# Nanobody mutations against a TSR2 homolog

How can a binder cover exposed aromatic side chains while accommodating the glutamates around them? That is the problem posed by this mostly helical site on the pre-rRNA-processing protein TSR2 homolog from Strongyloidea.

Target sequence: MASETVYPQEWKQVVDRVIVSWSGYQLGVDFSSGGPETLAKDEWFKEVVAEYIFTARGLKAEDLEDWLNNVLYTEFNLILEDDSVYPTAVFFLEALGYV

Starting nanobody: QVQLVESGGGLVQAGGSLRLSCAASGFDPRFARFHWYRQAPGKEREWVAAIQGYVGSTHYADSVKGRFTISRDNAKNTVYLQMNSLKPEDTAVYYCNVEDYLPPDSDRNYWGQGTQVTVSS

Folding the sequences together gives this model.
């Protein structure tokens, strides 16, 4: 899996830190919102986020917000109502620019 | 290009079993979610089961829970639906569906052509 990634390790580290700092998301993980395999899905979420953002062309914050909401709902049964998804999407895209 | 091909449908008596297959290609299964849906004549398409492509977590509609089992073989990129204790109410066209989290375009969902399952009493 790691040998197939197209992104640098520094990008993965940024993604991990942003997600770990994302309080609304982390609360969902703490309450096992993704079911019995929530922790495995958390590791998967970091991988799919890193891959998608790095490889997508012309990705805008609104598009990333929609994508994040879809993954959170489908896999974690989680709808964040704290207005954090859009700012987090903006932060990911800004952080990508420094990698 | 994503391709999904279902097989294994047929005619079976009530109480019998069938195993459906969905041969998949054209996407990274680690970043996908697989579903089976079914559609009986005159009814809306209904969701049956799902499996997460990386973690392998499974989910089922109440109407099939305990009778149907979804599984996958990563080496063959194939998803299965084992259907046991079949009832006439299970008669439908069964569709494989993939939700692709890394779409090259805006399309996130891909559908197979379906396979007919007919359960006689």
């Amino acid at each position: 899996m790691a040998s197939e990634t197209v992104y640098p390790q520094e990008w993965k580290q940024v993604v991990d830190r942003v997600i770990v700092s994302w309080s609304g998301y982390q609360l969902g993980v703490d309450f096992s919102s993704g079911g019995p395999e929530t922790l495995a899905k958390d590791e998967w979420f970091k991988e799919v986020v890193a891959e998608y953002i790095f490889t997508a062309r012309g990705l805008k914050a609104e598009d990333l917000e929609d994508w994040l909401n879809n993954v959170l709902y489908t896999e974690f049964n989680l709808i964040l109502e704290d207005d954090s998804v859009y700012p987090t999407a903006v932060f990911f895209l800004e952080a990508l620019g420094y990698v | 290009q994503v391709q999904l091909v279902e097989s294994g449908g047929g005619l079976v008596q009530a109480g019998g079993s069938l195993r459906l297959s969905c041969a998949a290609s054209g996407f990274d299964p680690r970043f996908a979610r697989f579903h089976w849906y079914r559609q009986a004549p005159g009814k809306e398409r209904e969701w049956v089961a799902a499996i997460q492509g990386y973690v392998g977590s499974t989910h089922y509609a109440d109407s099939v829970k305990g009778r149907f089992t979804i599984s996958r073989d990563n080496a063959k990129n194939t998803v299965y639906l084992q259907m046991n204790s079949l009832k006439p109410e299970d008669t439908a066209v069964y569709y494989c569906n993939v939700e692709d989290y890394l779409p090259p375009d805006s399309d996130r969902n891909y559908w197979g052509q379906g396979t007919q399952v007919t359960v006689s009493s």

All structures and binding changes here are computed predictions, not measurements. Numbering is sequential along each chain, not by antibody convention, and residues are the nanobody's unless marked as the target's. Each round mutates the reference, the best design so far.

## Round 1: histidine 59 to isoleucine, tyrosine 101 to asparagine

Q: Is this variant a poorer binder than the reference?

A: Yes, it is predicted to be far poorer. In the reference, CDR3's Tyr101 lies against target Trp44, Val71 and Glu75 and hydrogen-bonds to that glutamate, while His59 only grazes target Lys41. The variant cannot be placed reliably, so its contacts are unknown.

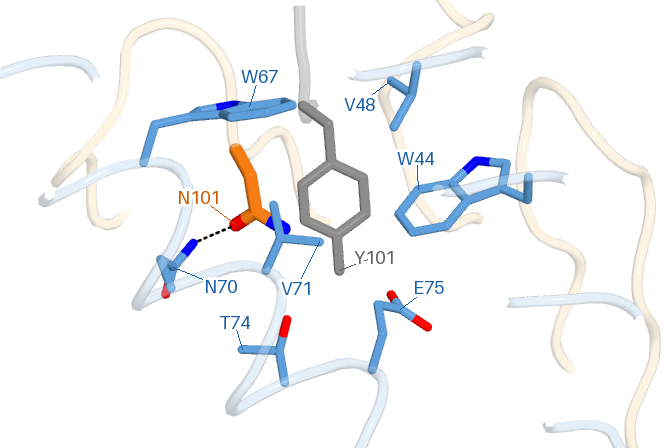
Tyrosine 101 to asparagine (old side chain gray, new orange), with target Trp44, Val71 and Glu75 in blue. In every panel, a dashed line is a polar contact in that particular model; only those that persist from model to model count as bonds in the text.

## Round 2: serine 57 to alanine, tyrosine 101 to histidine

Q: Would these mutations leave binding unaffected?

A: No, predicted binding drops sharply. Ala57 still touches target Glu37. His101 keeps tyrosine's hydrogen bonds but stops packing against target Glu75, suggesting that those bonds alone are insufficient.

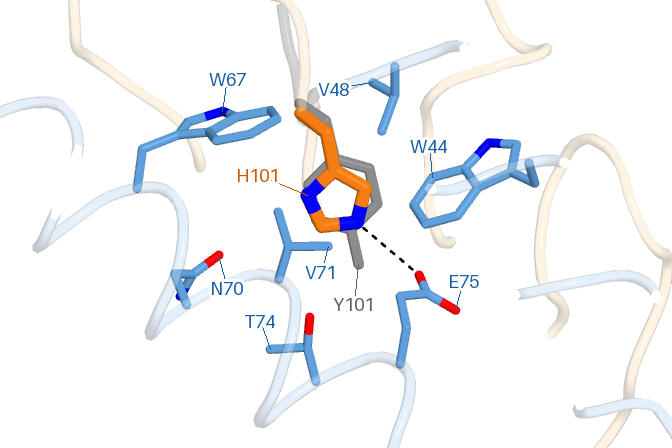
Tyrosine 101 to histidine, with target Trp44 and Glu75.

## Round 3: serine 57 to arginine, leucine 102 to tyrosine

Q: Does this pair strengthen the nanobody's hold?

A: No, modelled binding gets much weaker. Ser57 originally meets target Glu37, and Leu102 rests against target Glu51 and Tyr52. The larger replacements may fit poorly, but there is no dependable structure to check.

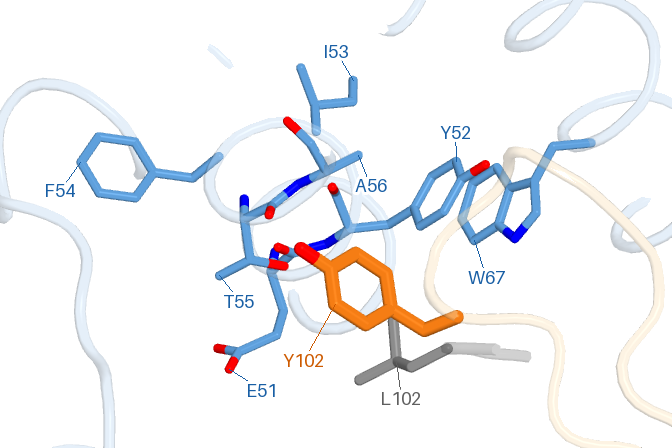
Leucine 102 to tyrosine, overlaid on the reference pose, with target Glu51 and Tyr52.

## Round 4: valine 55 to phenylalanine, serine 57 to tyrosine

Q: Is this variant predicted to improve on the reference?

A: No, it is a step backward. In CDR2, Phe55 trades target Glu37 for Trp44, and Tyr57 hydrogen-bonds to target Lys41 and Glu75. However, Phe31 loses target Glu51 and Gln52 loses target Glu75, so the added bulk may unsettle other contacts.

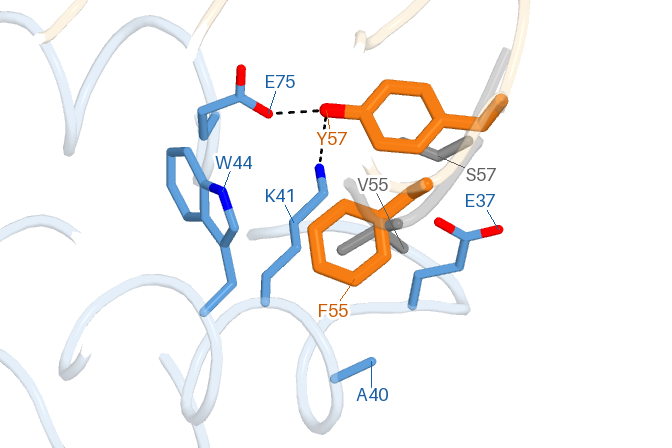
Valine 55 to phenylalanine and serine 57 to tyrosine, with target Lys41 and Trp44.

## Round 5: proline 29 to isoleucine, phenylalanine 31 to tyrosine

Q: Do these mutations favour or disfavour binding?

A: They strongly disfavour predicted binding. CDR1's Phe31 spans target Glu47, Val48 and Glu51, whereas Tyr31 keeps only the valine. Position 29 makes no lasting contact either way, though removing proline could reshape the loop.

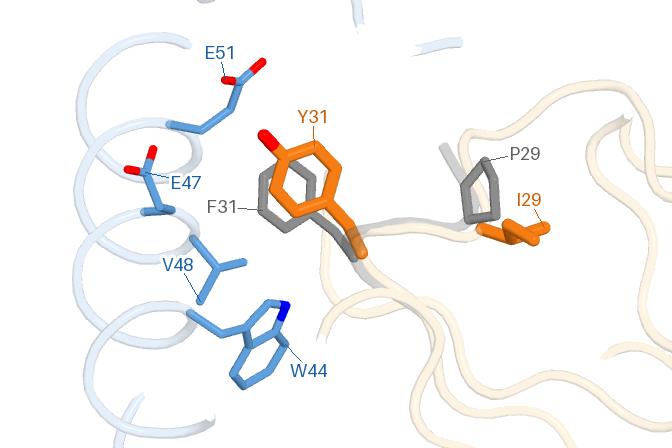
Proline 29 to isoleucine and phenylalanine 31 to tyrosine, with target Val48 and Glu51.

## Round 6: glutamate 99 to aspartate, leucine 102 to phenylalanine

Q: Would this be a step backward?

A: Yes, computed binding worsens greatly. Asp99 loses a faint contact with target Asn70 and Thr74, and Phe102 keeps target Tyr52 but not Glu51. That target glutamate now pairs with Arg30 but also neighbours Asp28, a possible repulsion.

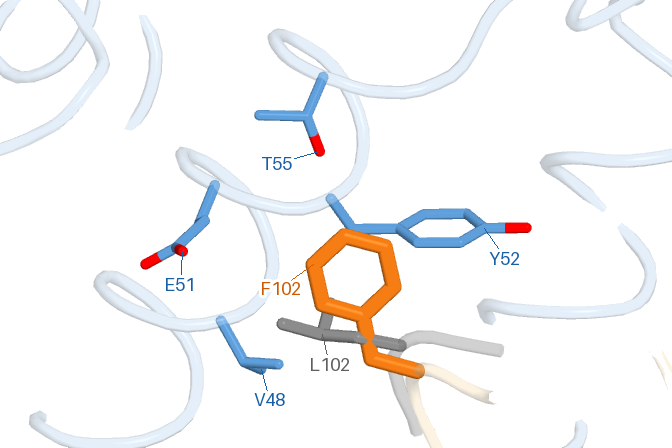
Leucine 102 to phenylalanine, with target Glu51 and Tyr52.

## Round 7: serine 57 to glutamine, leucine 102 to serine

Q: Is this a poorer binder than the reference?

A: Yes, a far poorer one in the prediction. Gln57 adds hydrogen bonds to target Gly34 and Lys41, but Ser102 merely brushes target Tyr52. Losing leucine's hydrophobic surface plausibly outweighs the polar gains.

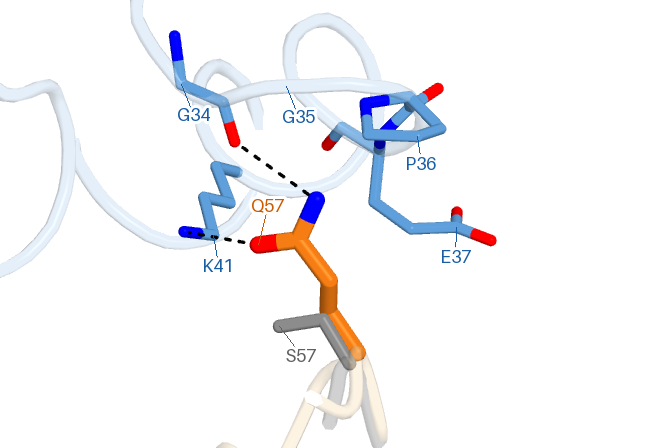
Serine 57 to glutamine, with target Gly34 and Lys41.

## Round 8: glutamate 99 to threonine, proline 104 to arginine

Q: Is it true that binding would be unaffected?

A: No, predicted binding rises, and this becomes the reference. Neither new residue contacts the target consistently, although Pro103 now settles against target Tyr52. CDR3 may adjust, but the contacts do not reveal which mutation helps.

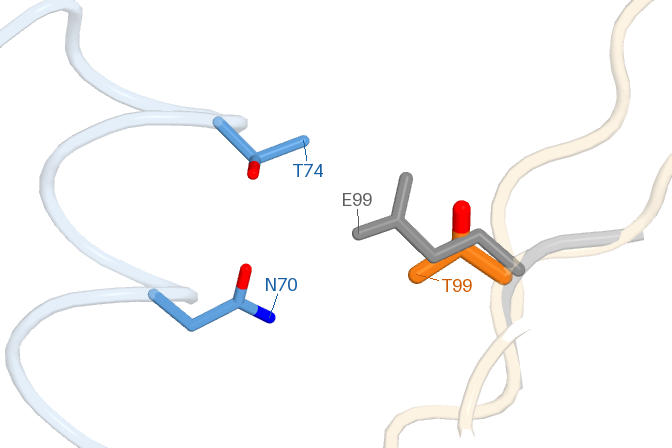
Glutamate 99 to threonine, with target Asn70 and Thr74.

## Round 9: phenylalanine 31 to aspartate, tyrosine 101 to isoleucine

Q: Do these mutations tighten the nanobody's grip?

A: No, expected binding is much weaker, and no trustworthy pose emerges. Two rings that contact target Trp44 in the reference disappear, and aspartate might be repelled by target Glu47 and Glu51.

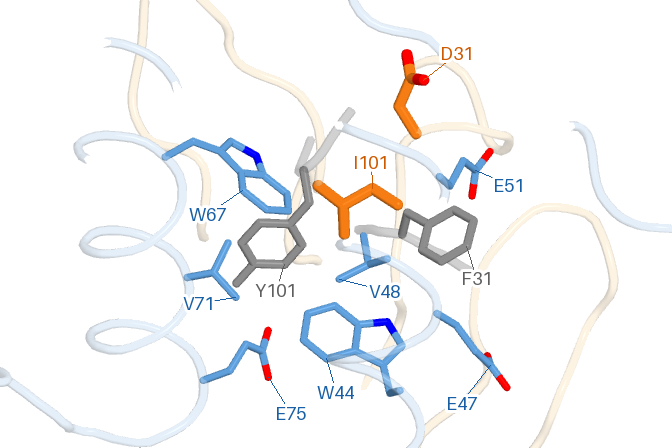
Phenylalanine 31 to aspartate and tyrosine 101 to isoleucine, with target Trp44 and Glu47.

## Round 10: phenylalanine 31 to tyrosine, glutamine 52 to asparagine

Q: Is this variant a predicted improvement?

A: No, it is a step backward. Asn52 gains a hydrogen bond to target Glu75, but both mutated positions lose contact with target Trp44, possibly leaving its ring less covered.

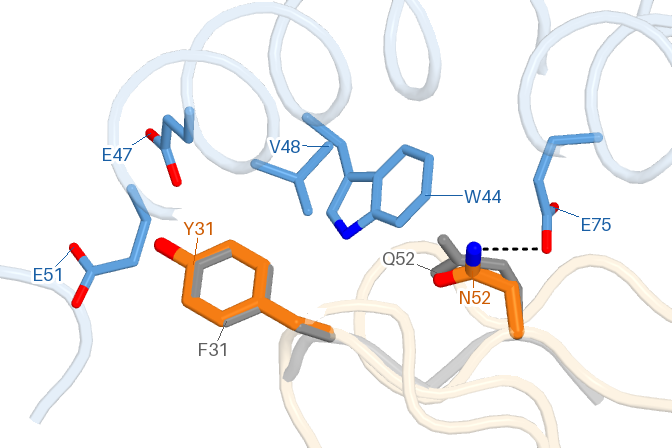
Phenylalanine 31 to tyrosine and glutamine 52 to asparagine, with target Trp44 and Glu75.

## Round 11: tyrosine 101 to arginine, leucine 102 to phenylalanine

Q: Does this pair favour or disfavour binding?

A: It heavily disfavours modelled binding, leaving the pose uncertain. Arginine could complement the charge of target Glu75, but the pair probably cannot reproduce the packing of tyrosine and leucine.

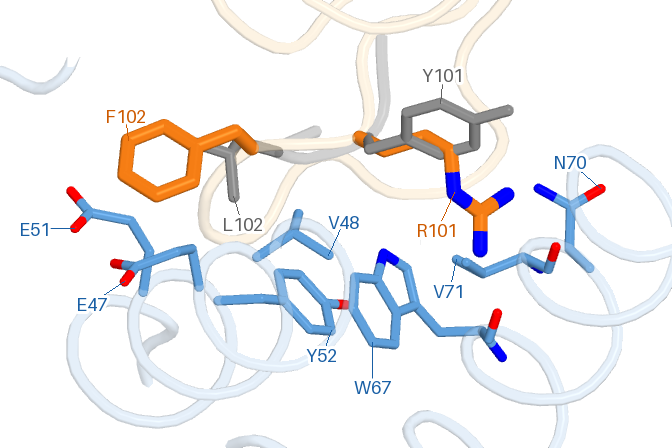
Tyrosine 101 to arginine and leucine 102 to phenylalanine, overlaid on the reference pose, with target Tyr52 and Val71.

## Round 12: phenylalanine 31 to tyrosine, threonine 99 to glutamate

Q: Would this set the binder back?

A: No, the prediction is more like standing still, so the reference stays. Tyr31 loses target Trp44, while Glu99 hydrogen-bonds to target Asn70. The effects may cancel, or both may be small.

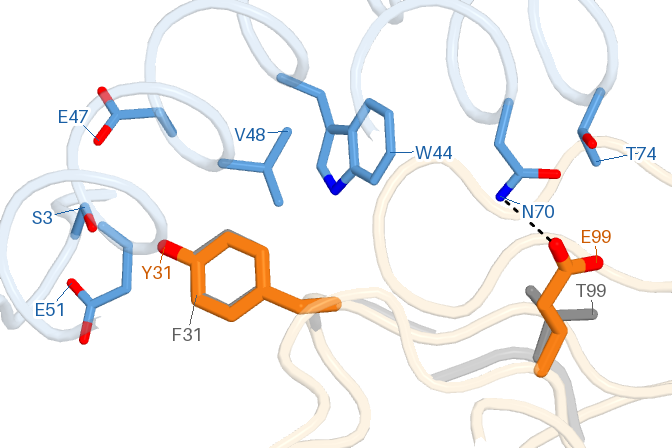
Phenylalanine 31 to tyrosine and threonine 99 to glutamate, with target Trp44 and Asn70.

## Round 13: tyrosine 101 to threonine, proline 103 to alanine

Q: Does this variant bind more poorly than the reference?

A: Yes, predicted binding is far poorer. The nanobody shifts, Thr101 loses target Val71 and Glu75, and Ala103 only skims target Tyr52 and Trp67. Arg33 and Gln52 also stop packing against target Glu75, suggesting wider disruption.

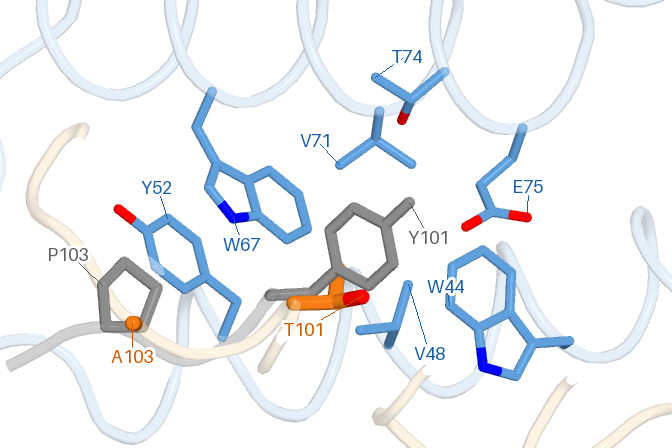
Tyrosine 101 to threonine and proline 103 to alanine, with target Tyr52 and Glu75.

## Round 14: arginine 30 to tyrosine, tyrosine 54 to tryptophan

Q: Would binding be left unaffected?

A: Yes, computed binding is essentially unchanged, and neither mutation is kept. Tyr30 loses a hydrogen bond to target Ser3 but retains one to target Trp44, made by its own backbone. Trp54 still meets target Trp44 and adds target Glu47.

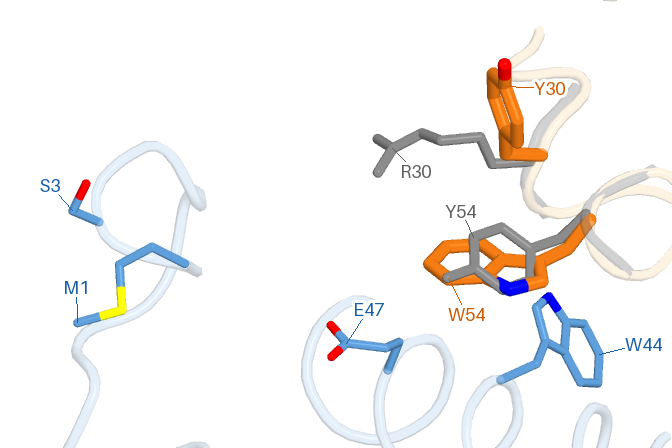
Arginine 30 to tyrosine and tyrosine 54 to tryptophan, with target Trp44 and Glu47.

## Round 15: valine 55 to alanine, arginine 108 to lysine

Q: Does this pair strengthen binding?

A: No, predicted binding weakens greatly. Of target Glu37, Ala40 and Lys41, the smaller Ala55 keeps only the alanine, and Lys108 loses arginine's contact with target Trp67. Either loss of packing could matter.

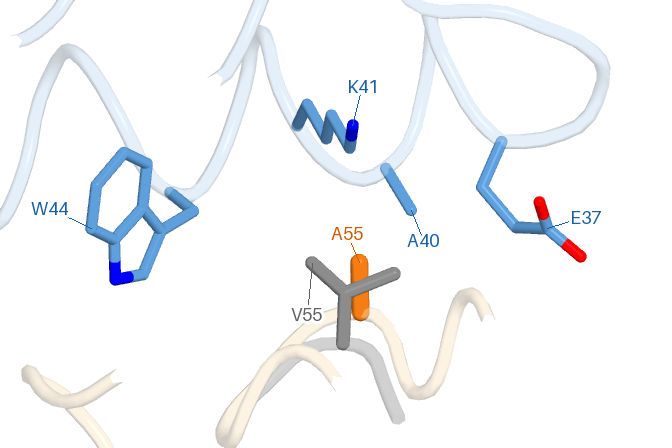
Valine 55 to alanine, with target Glu37, Ala40 and Lys41.

## Round 16: threonine 99 to glutamate, proline 103 to serine

Q: Is this variant predicted to improve on the reference?

A: Yes, and it becomes the new reference. Ser103 touches target Tyr52 more lightly than proline does, but hydrogen bonds form from Glu99 to target Asn70, Arg104 to target Thr55's backbone, and Arg108 to target Tyr52. Removing proline may free CDR3 to make them.

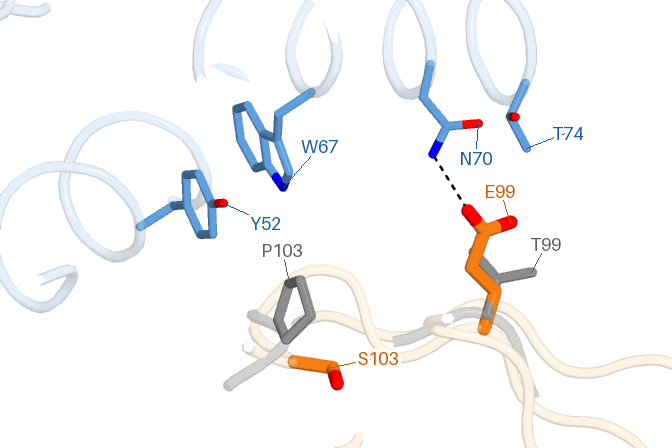
Threonine 99 to glutamate and proline 103 to serine, with target Tyr52 and Asn70.

## Round 17: arginine 33 to serine, tyrosine 101 to valine

Q: Is binding favoured or disfavoured?

A: It is strongly disfavoured in the model, with no convincing pose. Arg33's salt bridge and Tyr101's side-chain hydrogen bond both engage target Glu75, so that carboxylate probably loses two partners.

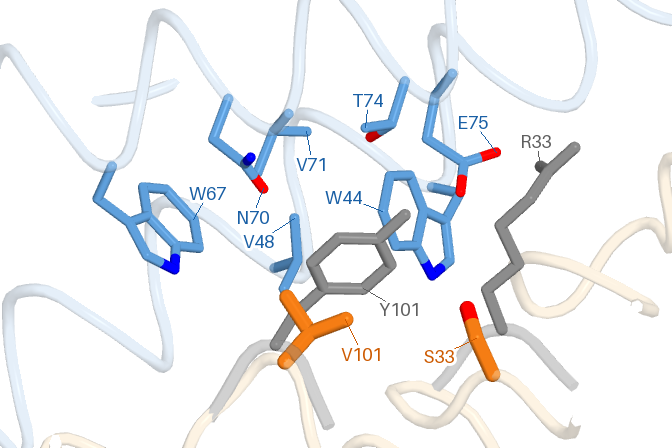
Arginine 33 to serine and tyrosine 101 to valine, with target Thr74 and Glu75.

## Round 18: tyrosine 101 to phenylalanine, serine 103 to aspartate

Q: Would these mutations be a step backward?

A: Yes, expected binding worsens sharply. Phe101 keeps a ring against target Trp44 but loses target Val71 and the hydrogen bond to target Glu75. Asp103 makes no lasting contact. The missing hydroxyl is a plausible cause, though the added charge may contribute.

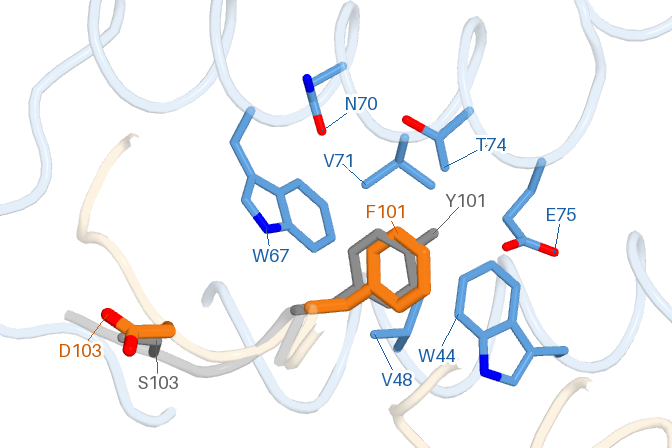
Tyrosine 101 to phenylalanine and serine 103 to aspartate, with target Trp44 and Glu75.

## Round 19: arginine 30 to tyrosine, leucine 102 to tyrosine

Q: Is this variant a poorer binder than the reference?

A: Yes, it is predicted to be far poorer. Tyr30 retains its backbone bond, but Tyr102 loses target Glu51, and Arg104 releases target Thr55's backbone. Since round 14 tolerates Tyr30, position 102 is the likelier cause.

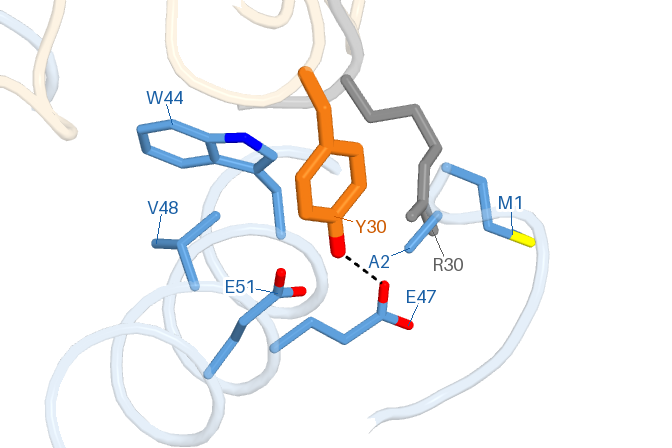
Arginine 30 to tyrosine, with target Met1 and Trp44.

## What this target wants

The best design comes from round 16 and is predicted to bind far better than the start. With Glu99 restored, its net mutations are proline 103 to serine and proline 104 to arginine.

Final nanobody: QVQLVESGGGLVQAGGSLRLSCAASGFDPRFARFHWYRQAPGKEREWVAAIQGYVGSTHYADSVKGRFTISRDNAKNTVYLQMNSLKPEDTAVYYCNVEDYLSRDSDRNYWGQGTQVTVSS

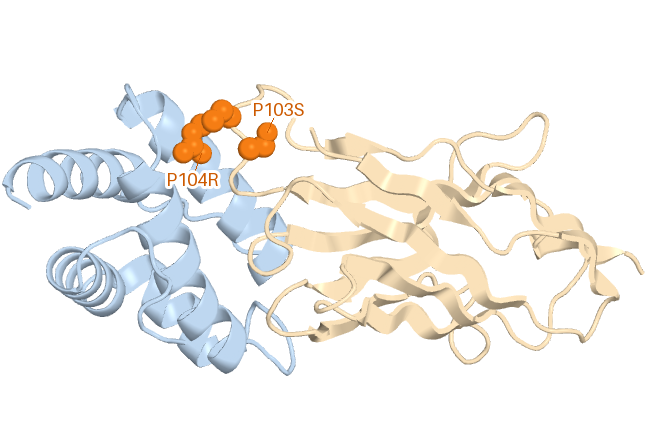
The final complex, with the target pale blue, the nanobody pale orange, and its changed side chains as orange spheres.

The predictions favour tyrosine at 101, combining a ring for target Trp44 and Val71 with a hydroxyl for target Glu75, and leucine at 102 against target Glu51 and Tyr52. Every variant replacing either fares far worse, although each carries a second mutation.

Around this core, they favour an aromatic ring at 31, positive Arg33 and polar Gln52 beside target Glu75, and a medium-sized hydrophobic residue at 55. In CDR3, they favour Ser103 alongside the hydrogen-bonding Glu99, Arg104 and Arg108. They argue against resizing Leu102, crowding CDR2 with rings at both 55 and 57, or sacrificing core packing for extra hydrogen bonds.